The starting design is an 84-residue minibinder that lays its second helix against a DUF6922 domain-containing protein from Cyclobacteriaceae. All structures and binding effects described here are computed predictions rather than measurements.

Target sequence: MLNKLSNRLFWDVNPQSLDAEKDIAFIIARVVERGTLEEWKLIVAEYGIAKIVRVAKELKSLDIKAANFLAQISDTPITEFKCYNIKQSNPRHWIY

Starting binder: NNFFKKFLKKLVPEKRKDMGFVLLDFARGTPDAVDELVDLLKEIGKDPKKYGVTKEDLIEVVEQIKKVFKLTEEEYQRAMKAVQ

Predicted complex (target, then binder):
Amino acid sequence: MLNKLSNRLFWDVNPQSLDAEKDIAFIIARVVERGTLEEWKLIVAEYGIAKIVRVAKELKSLDIKAANFLAQISDTPITEFKCYNIKQSNPRHWIY
Amino acid sequence: NNFFKKFLKKLVPEKRKDMGFVLLDFARGTPDAVDELVDLLKEIGKDPKKYGVTKEDLIEVVEQIKKVFKLTEEEYQRAMKAVQ
């Protein structure tokens, strides 16, 4: 799985040092913020939606567009995401 | 943007995840978004009923994507051809 992800997602680390389980939050964030559809499909196959959402909800710095995307596809209230709670005064939403 | 939420809920879960990400790509301004949309529309368009939608739903989502994300005429025609 990791060797199929684009090197451009991990410009700031050695991709060979990444571990799919230890670095799960980092990998999920990069894919939903900067990845392609094919890369999204790869992490969905590896982790499943439930695990992706469970991990993503705990991220404080996740991009709000990505959080809204995850909330909509999993029918999860956006208020369960820590990044939203920290930025709850922010009016920006996924505009589609 | 209630349209996209309603459309996504009509799609079966597998395609909902894919279409949702394509819409996220449009919101992010990713250059690949149109190619991803076209491929997904071709697949769903072969049998829209199988995926919980009608051909009319697919036409309307392309119209809304054009409107919201400002597709060029070429991009719009590529997407409409994929629905046909």
């Amino acid at each position: 799985m990791l060797n199929k992800l684009s090197n451009r997602l991990f410009w700031d680390v050695n991709p060979q040092s990444l571990d799919a389980e230890k670095d799960i939050a980092f990998i999920i964030a990069r894919v939903v913020e900067r990845g392609t559809l094919e890369e999204w499909k790869l992490i969905v196959a590896e982790y499943g939606i439930a695990k992706i959402v469970r991990v993503a909800k705990e991220l404080k710095s996740l991009d709000i567009k990505a959080a809204n995307f995850l909330a909509q596809i999993s029918d999860t209230p956006i208020t369960e995401f820590k990044c939203y709670n920290i930025k709850q005064s922010n009016p920006r939403h996924w505009i589609y | 943007n209630n349209f996209f939420k309603k459309f996504l809920k009509k799609l079966v879960p597998e395609k909902r995840k894919d279409m949702g990400f394509v819409l996220l790509d449009f919101a992010r301004g990713t250059p690949d978004a149109v190619d991803e949309l076209v491929d997904l529309l071709k697949e769903i368009g072969k049998d829209p009923k199988k995926y919980g939608v009608t051909k009319e739903d697919l036409i309307e989502v392309v119209e809304q994507i054009k409107k919201v994300f400002k597709l060029t005429e070429e991009e719009y025609q590529r997407a409409m051809k994929a629905v046909q």

On binder helix 2, Phe21 sits among target Gly35, Thr36, Leu37, Trp40 and Phe69, while Leu24 rests against target Lys65, Ala66 and Phe69. Binder Lys17 and Arg28 flank them with hydrogen bonds. From helix 1, Lys9 forms a salt bridge with target Asp75, and from helix 3, Glu36 reaches target Leu37.

## Round 1: D18E

D18E lengthens binder Asp18, which only grazes target Leu37 and Lys41. For this variant, predicted affinity rises relative to the start, and it becomes the parent, the design on which further changes are made. Glu18 rests against Lys41, probably because the extra methylene gives the acidic side chain more reach.

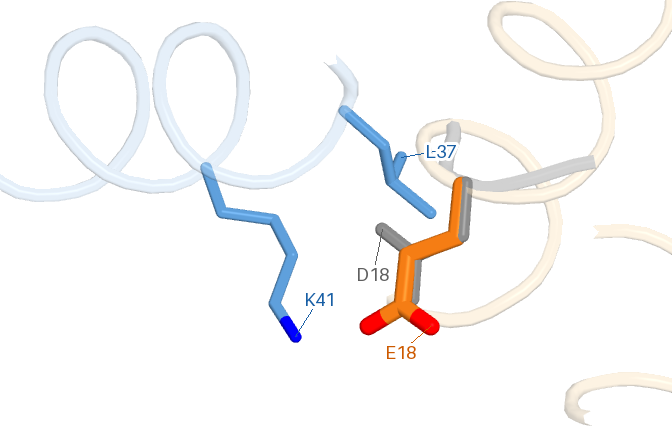
D18E beside target Leu37 and Lys41, with the old side chain gray, the new one orange and target residues blue. Dashes in these pictures mark polar contacts in a single prediction; some don't hold up in repeat predictions, and the text doesn't count them.

## Round 2: F21M

F21M puts a flexible thioether in place of the binder ring nestled against target Leu37, Trp40 and Phe69. Checked in silico, it looks like a major downgrade, and the parent stands. No reliable binding mode emerges, suggesting that hydrophobicity alone cannot replace the flat ring.

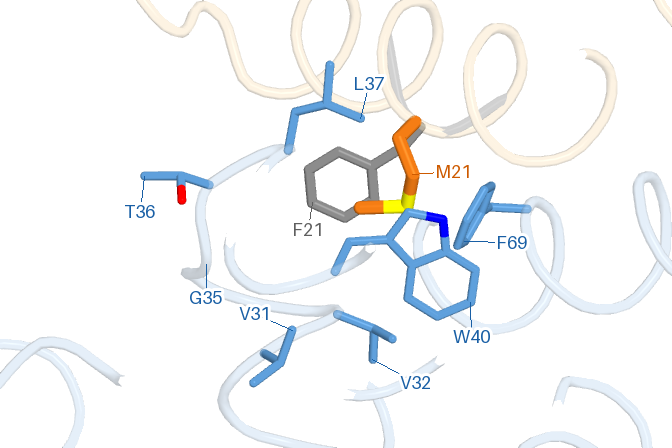
F21M overlaid on the parent's pose, among target residues including Leu37, Trp40 and Phe69.

## Round 3: E36F

E36F makes binder Glu36, which leans on target Leu37, aromatic. The variant's predicted engagement with the target fades sharply, so Glu36 stays. The complex cannot be modelled with confidence. Phenylalanine ordinarily suits a leucine neighbor, so that contact does not explain the loss.

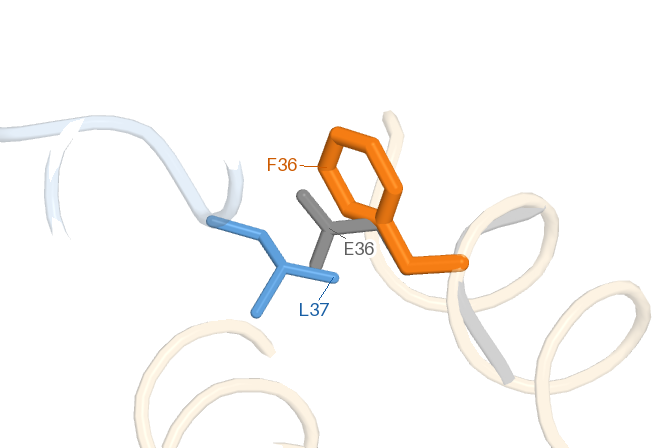
E36F superimposed on the parent's pose, next to target Leu37.

## Round 4: E18Q

E18Q turns the binder carboxylate beside target Lys41 into an amide. The binder bearing it is predicted to stick far worse than the parent and is set aside. Its placement is uncertain. Since both aspartate and glutamate fare better, negative charge near Lys41 probably matters, although no salt bridge is modelled there.

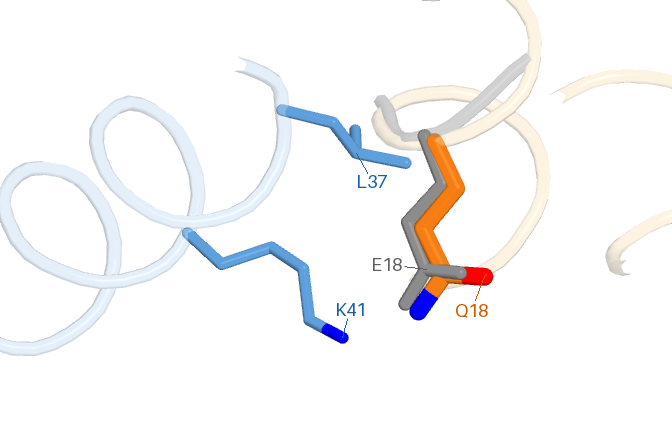
E18Q overlaid on the parent's pose, with target Leu37 and Lys41.

## Round 5: F21N

F21N places a small amide where binder Phe21 meets target Trp40, Phe69 and the stretch from Gly35 to Leu37. The expected effect on affinity is strongly detrimental, and Phe21 is kept. No convincing pose is found. Asparagine would probably underfill this largely nonpolar pocket and be costly to strip of water.

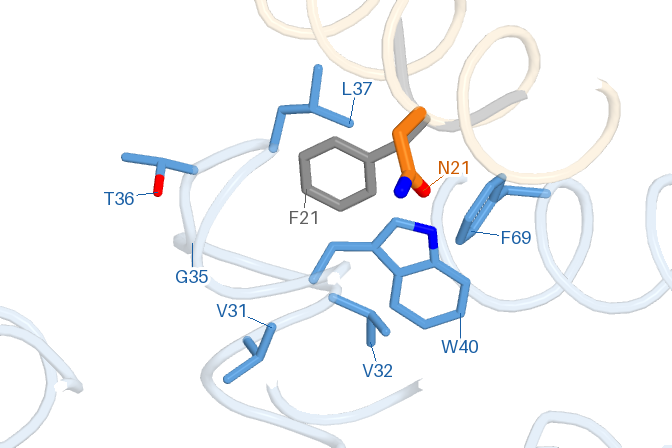
F21N laid onto the parent's pose, near target Gly35, Leu37, Trp40 and Phe69.

## Round 6: F21I

F21I substitutes a branched aliphatic chain for the binder ring contacting target Leu37, Trp40 and Phe69. Predicted affinity falls steeply relative to the parent, which is retained. The variant has no dependable pose. Isoleucine is nonpolar, but presumably too short and differently shaped to cover the same surface.

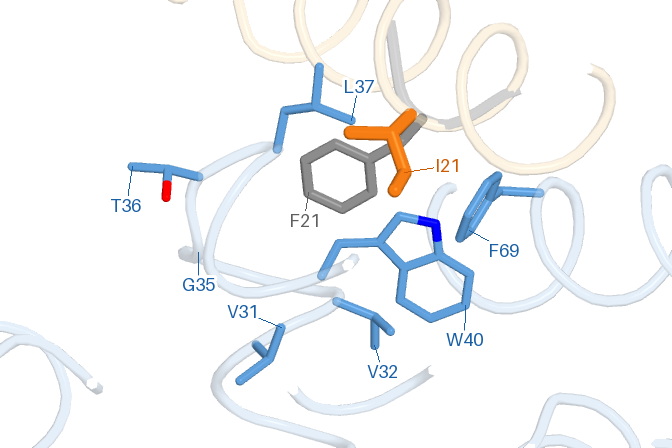
F21I superimposed on the parent's pose, beside target Leu37, Trp40 and Phe69.

## Round 7: F21S

F21S trades binder Phe21, which lies against target Trp40 and Phe69, for a small hydroxyl-bearing residue. In silico, this looks like a severe downgrade, and the parent is unchanged. The binding mode is unresolved, but serine would be expected to leave most of the pocket empty.

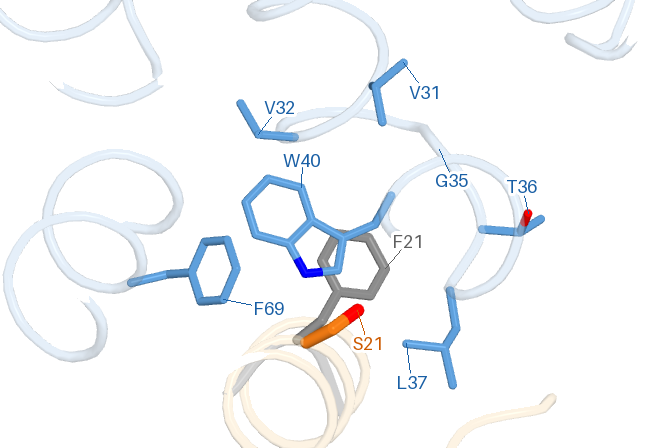
F21S overlaid on the parent's pose, with target Leu37, Trp40 and Phe69 nearby.

## Round 8: R28V

R28V replaces binder Arg28, which in the parent hydrogen-bonds to the backbone of target Val32 and Glu33 and forms a salt bridge with Asp63. The variant's modelled engagement fades greatly, so Arg28 remains. No trustworthy complex results, plausibly because valine has neither the reach, the charge nor the side-chain donors for those interactions.

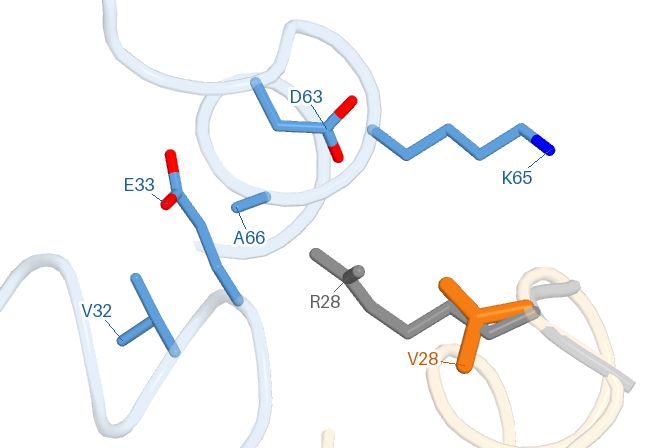
R28V laid onto the parent's pose, near target Val32, Glu33 and Asp63.

## Round 9: R28H

R28H offers an imidazole where binder Arg28 meets target Val32, Glu33 and Asp63. This binder is predicted to hold the target far less well than the parent and is dropped. Its pose is unreliable. Histidine can donate hydrogen bonds, but it is shorter and mostly neutral, so it probably cannot span the same partners.

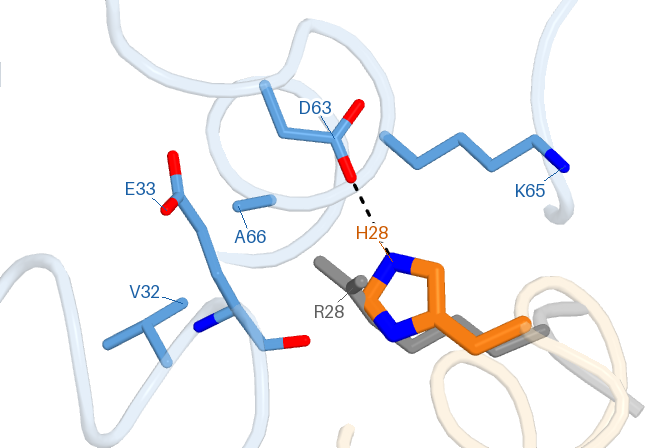
R28H with target residues including Val32, Glu33 and Asp63.

## Round 10: K17R

K17R keeps the charge of binder Lys17, which lies against target Val44 and Ile49 and makes a backbone hydrogen bond to Trp40. The computed effect on affinity is beneficial, and K17R joins D18E in the parent. Arg17 preserves those contacts and also reaches target Ile73, while binder Glu36 gains a hydrogen bond to the backbone of target Leu37. The longer, flat-ended side chain may cover the nonpolar patch more fully.

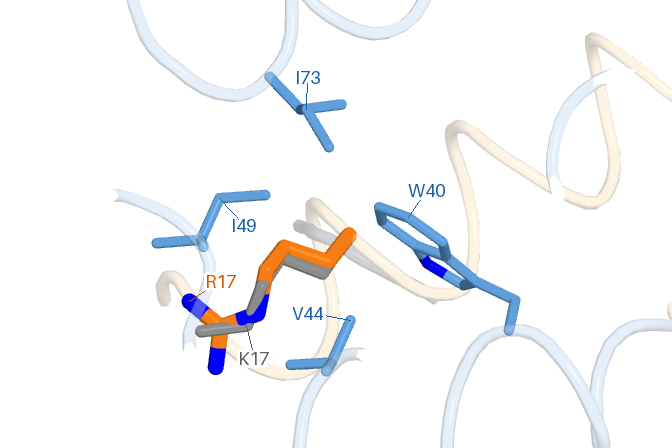
K17R beside target Trp40, Val44, Ile49 and Ile73.

## Round 11: F21M

F21M is now applied to the Arg17 parent, whose Phe21 still contacts target Gly35, Thr36, Leu37, Trp40 and Phe69. Predicted affinity falls far below the parent's, and the change is discarded. Met21 keeps Leu37, Trp40 and Phe69 but loses the loop residues Gly35 and Thr36. Elsewhere, binder Asn1 gains a backbone hydrogen bond with target Ile95, and binder Leu8 and Leu23 meet target Tyr96. These additions apparently cannot offset a less completely filled pocket.

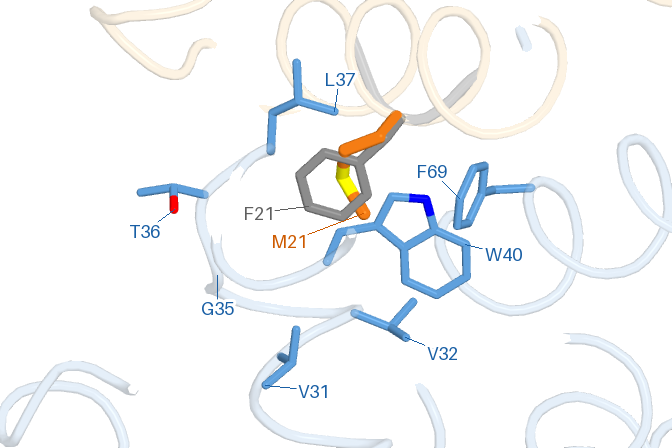
F21M among target Gly35, Thr36, Leu37, Trp40 and Phe69.

## Round 12: R28G

R28G removes the binder side chain that hydrogen-bonds to the backbone of target Val32 and Glu33. Checked computationally, it looks like a large downgrade, leaving the parent in place. No well-defined pose remains. Besides forfeiting those bonds, glycine may destabilize helix 2.

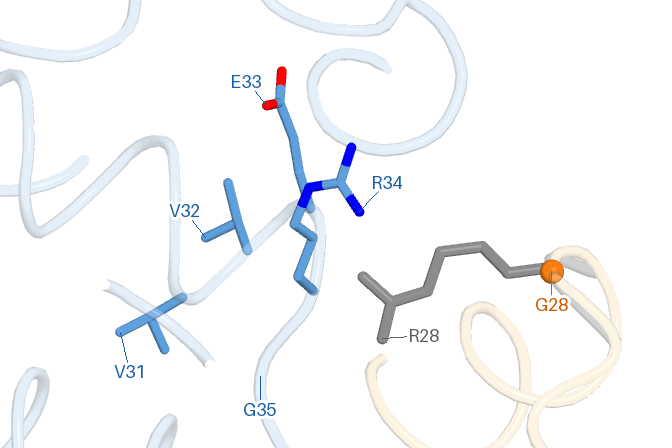
R28G overlaid on the parent's pose, alongside target Val31 through Gly35.

## Round 13: L24M

L24M gives an unbranched side chain to binder Leu24, which contacts target Lys65, Ala66 and Phe69. Engagement is predicted to fade, so Leu24 is retained. Met24 keeps Ala66 and Phe69 but loses Lys65, and binder Arg17 loses its backbone hydrogen bond to target Trp40. Leucine's shape may help seat the whole helix.

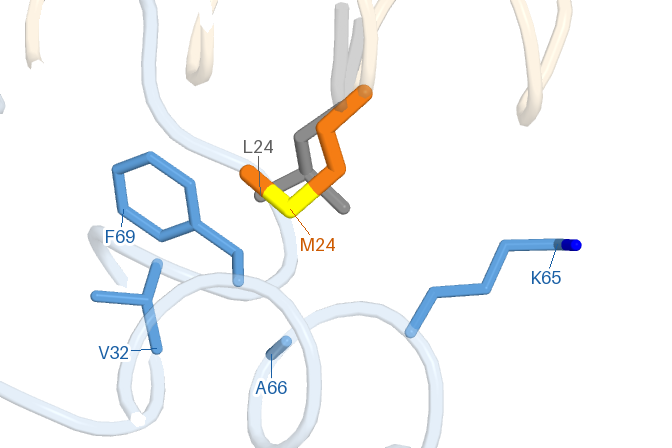
L24M with target Val32, Lys65, Ala66 and Phe69.

## Round 14: F21Y

F21Y adds a hydroxyl to the binder ring enclosed by target Gly35, Thr36, Leu37, Trp40 and Phe69. The resulting binder is expected to stick far worse than the parent and is not carried forward. Tyr21 retains all these neighbors and adds hydrogen bonds to the backbone of target Val31 and Gly35, so the contacts do not explain the result. Crowding or the cost of burying the hydroxyl may be responsible.

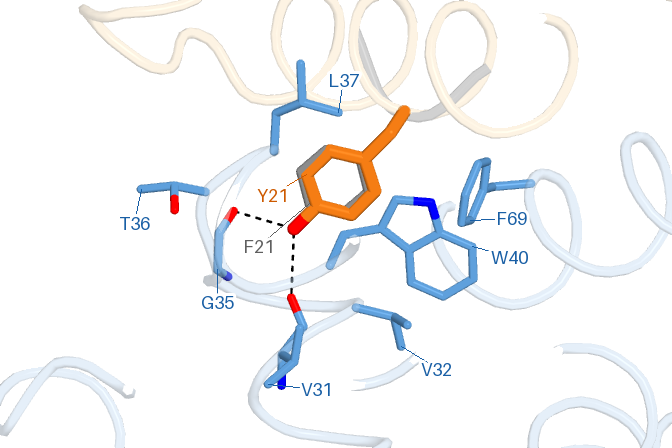
F21Y among target Val31, Gly35, Leu37, Trp40 and Phe69.

## Round 15: D25K

D25K reverses the charge of binder Asp25, a helix 2 residue that just brushes target Gly35. The predicted effect on affinity is beneficial, and the variant becomes the parent. Lys25 itself only skims target Gly35, Thr36 and Leu37, but binder Phe21, Val22 and Ala27 gain contacts with target Val32, Leu37 and Lys65, respectively. The benefit may therefore be indirect, through closer seating of the helix.

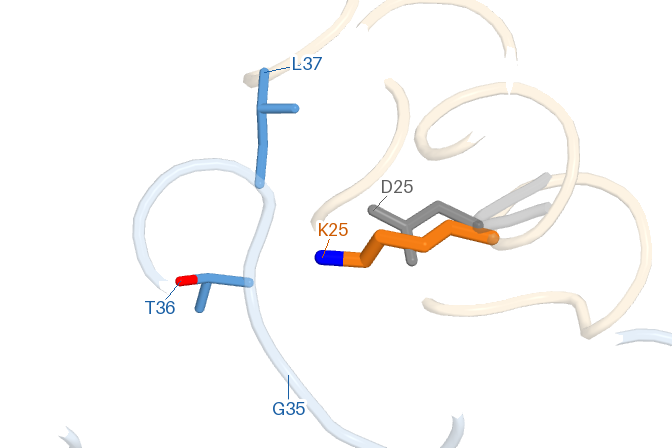
D25K beside target Gly35, Thr36 and Leu37.

## Round 16: L24V

L24V shortens the binder side chain resting on target Lys65, Ala66 and Phe69. Computed affinity falls relative to the parent, which is kept. Val24 misses Ala66, and binder Arg17 loses both its bond to target Trp40 and its contact with Val44. Binder Lys25 gains a hydrogen bond to the target Gly35 backbone and binder Glu36 meets target Thr36, but these seemingly fail to compensate for the poorer fit.

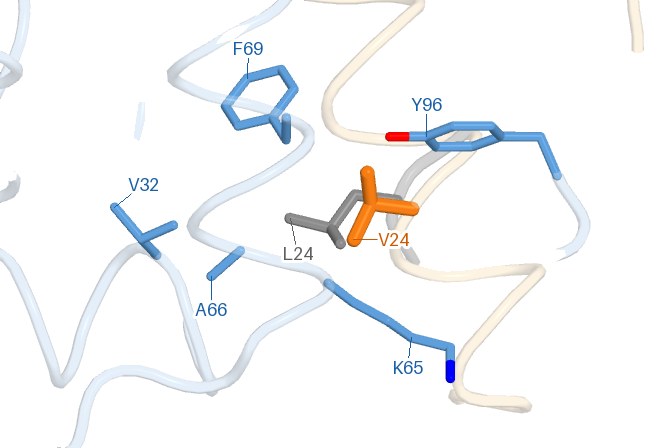
L24V with target Val32, Lys65, Ala66, Phe69 and Tyr96.

## Round 17: L24R

L24R introduces a long, charged side chain where binder Leu24 touches target Lys65, Ala66 and Phe69. In silico, it looks like a major downgrade and is not adopted. Arg24 hydrogen-bonds to the target Val32 backbone but loses Lys65. Binder Glu36 gains target Thr36, yet the Lys9 salt bridge to target Asp75 disappears, as do Arg17's links to target Trp40 and Val44. Bulk and positive charge beside Lys65 probably unsettle the wider interface.

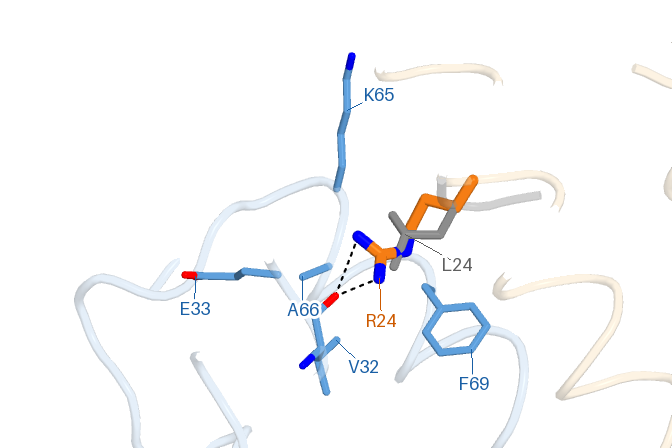
L24R among target Val32, Glu33, Lys65, Ala66 and Phe69.

## The resulting design

The best design carries K17R/D18E/D25K. It is predicted to bind far better than the start, with a confidently modelled interface.

Final binder: NNFFKKFLKKLVPEKRREMGFVLLKFARGTPDAVDELVDLLKEIGKDPKKYGVTKEDLIEVVEQIKKVFKLTEEEYQRAMKAVQ

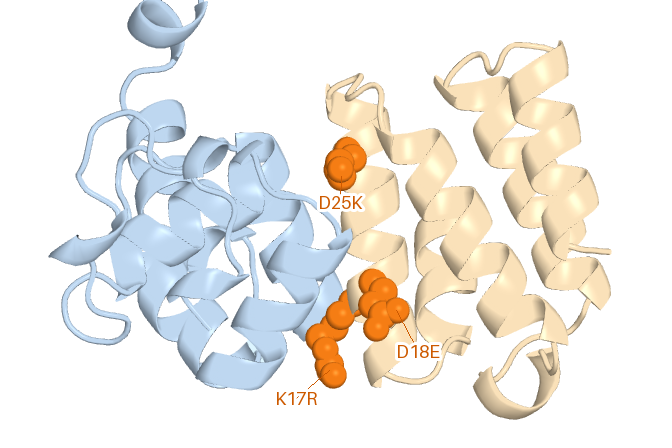
The final complex, with the target pale blue, the binder pale orange and side chains that differ from the start as orange spheres.

The predictions favor a closely fitted nonpolar center on binder helix 2: phenylalanine at position 21 against target Leu37, Trp40 and Phe69, and leucine at 24 against target Lys65, Ala66 and Phe69. Around it they favor long, charged binder residues, with Arg28 bonding to the target backbone at Val32 and Glu33, Arg17 covering target Val44, Ile49 and Ile73, and Glu18 beside target Lys41. Lysine is preferred to aspartate at binder position 25, and Glu36 adds support at target Leu37.

On the same predictions, the binder should avoid smaller, nonaromatic or hydroxylated side chains at 21, reshaped or positively charged ones at 24, shorter ones at 28, a neutral amide at 18 and phenylalanine at 36. Extra hydrogen bonds at 21 or 24 do not appear to make up for disturbing the nonpolar fit.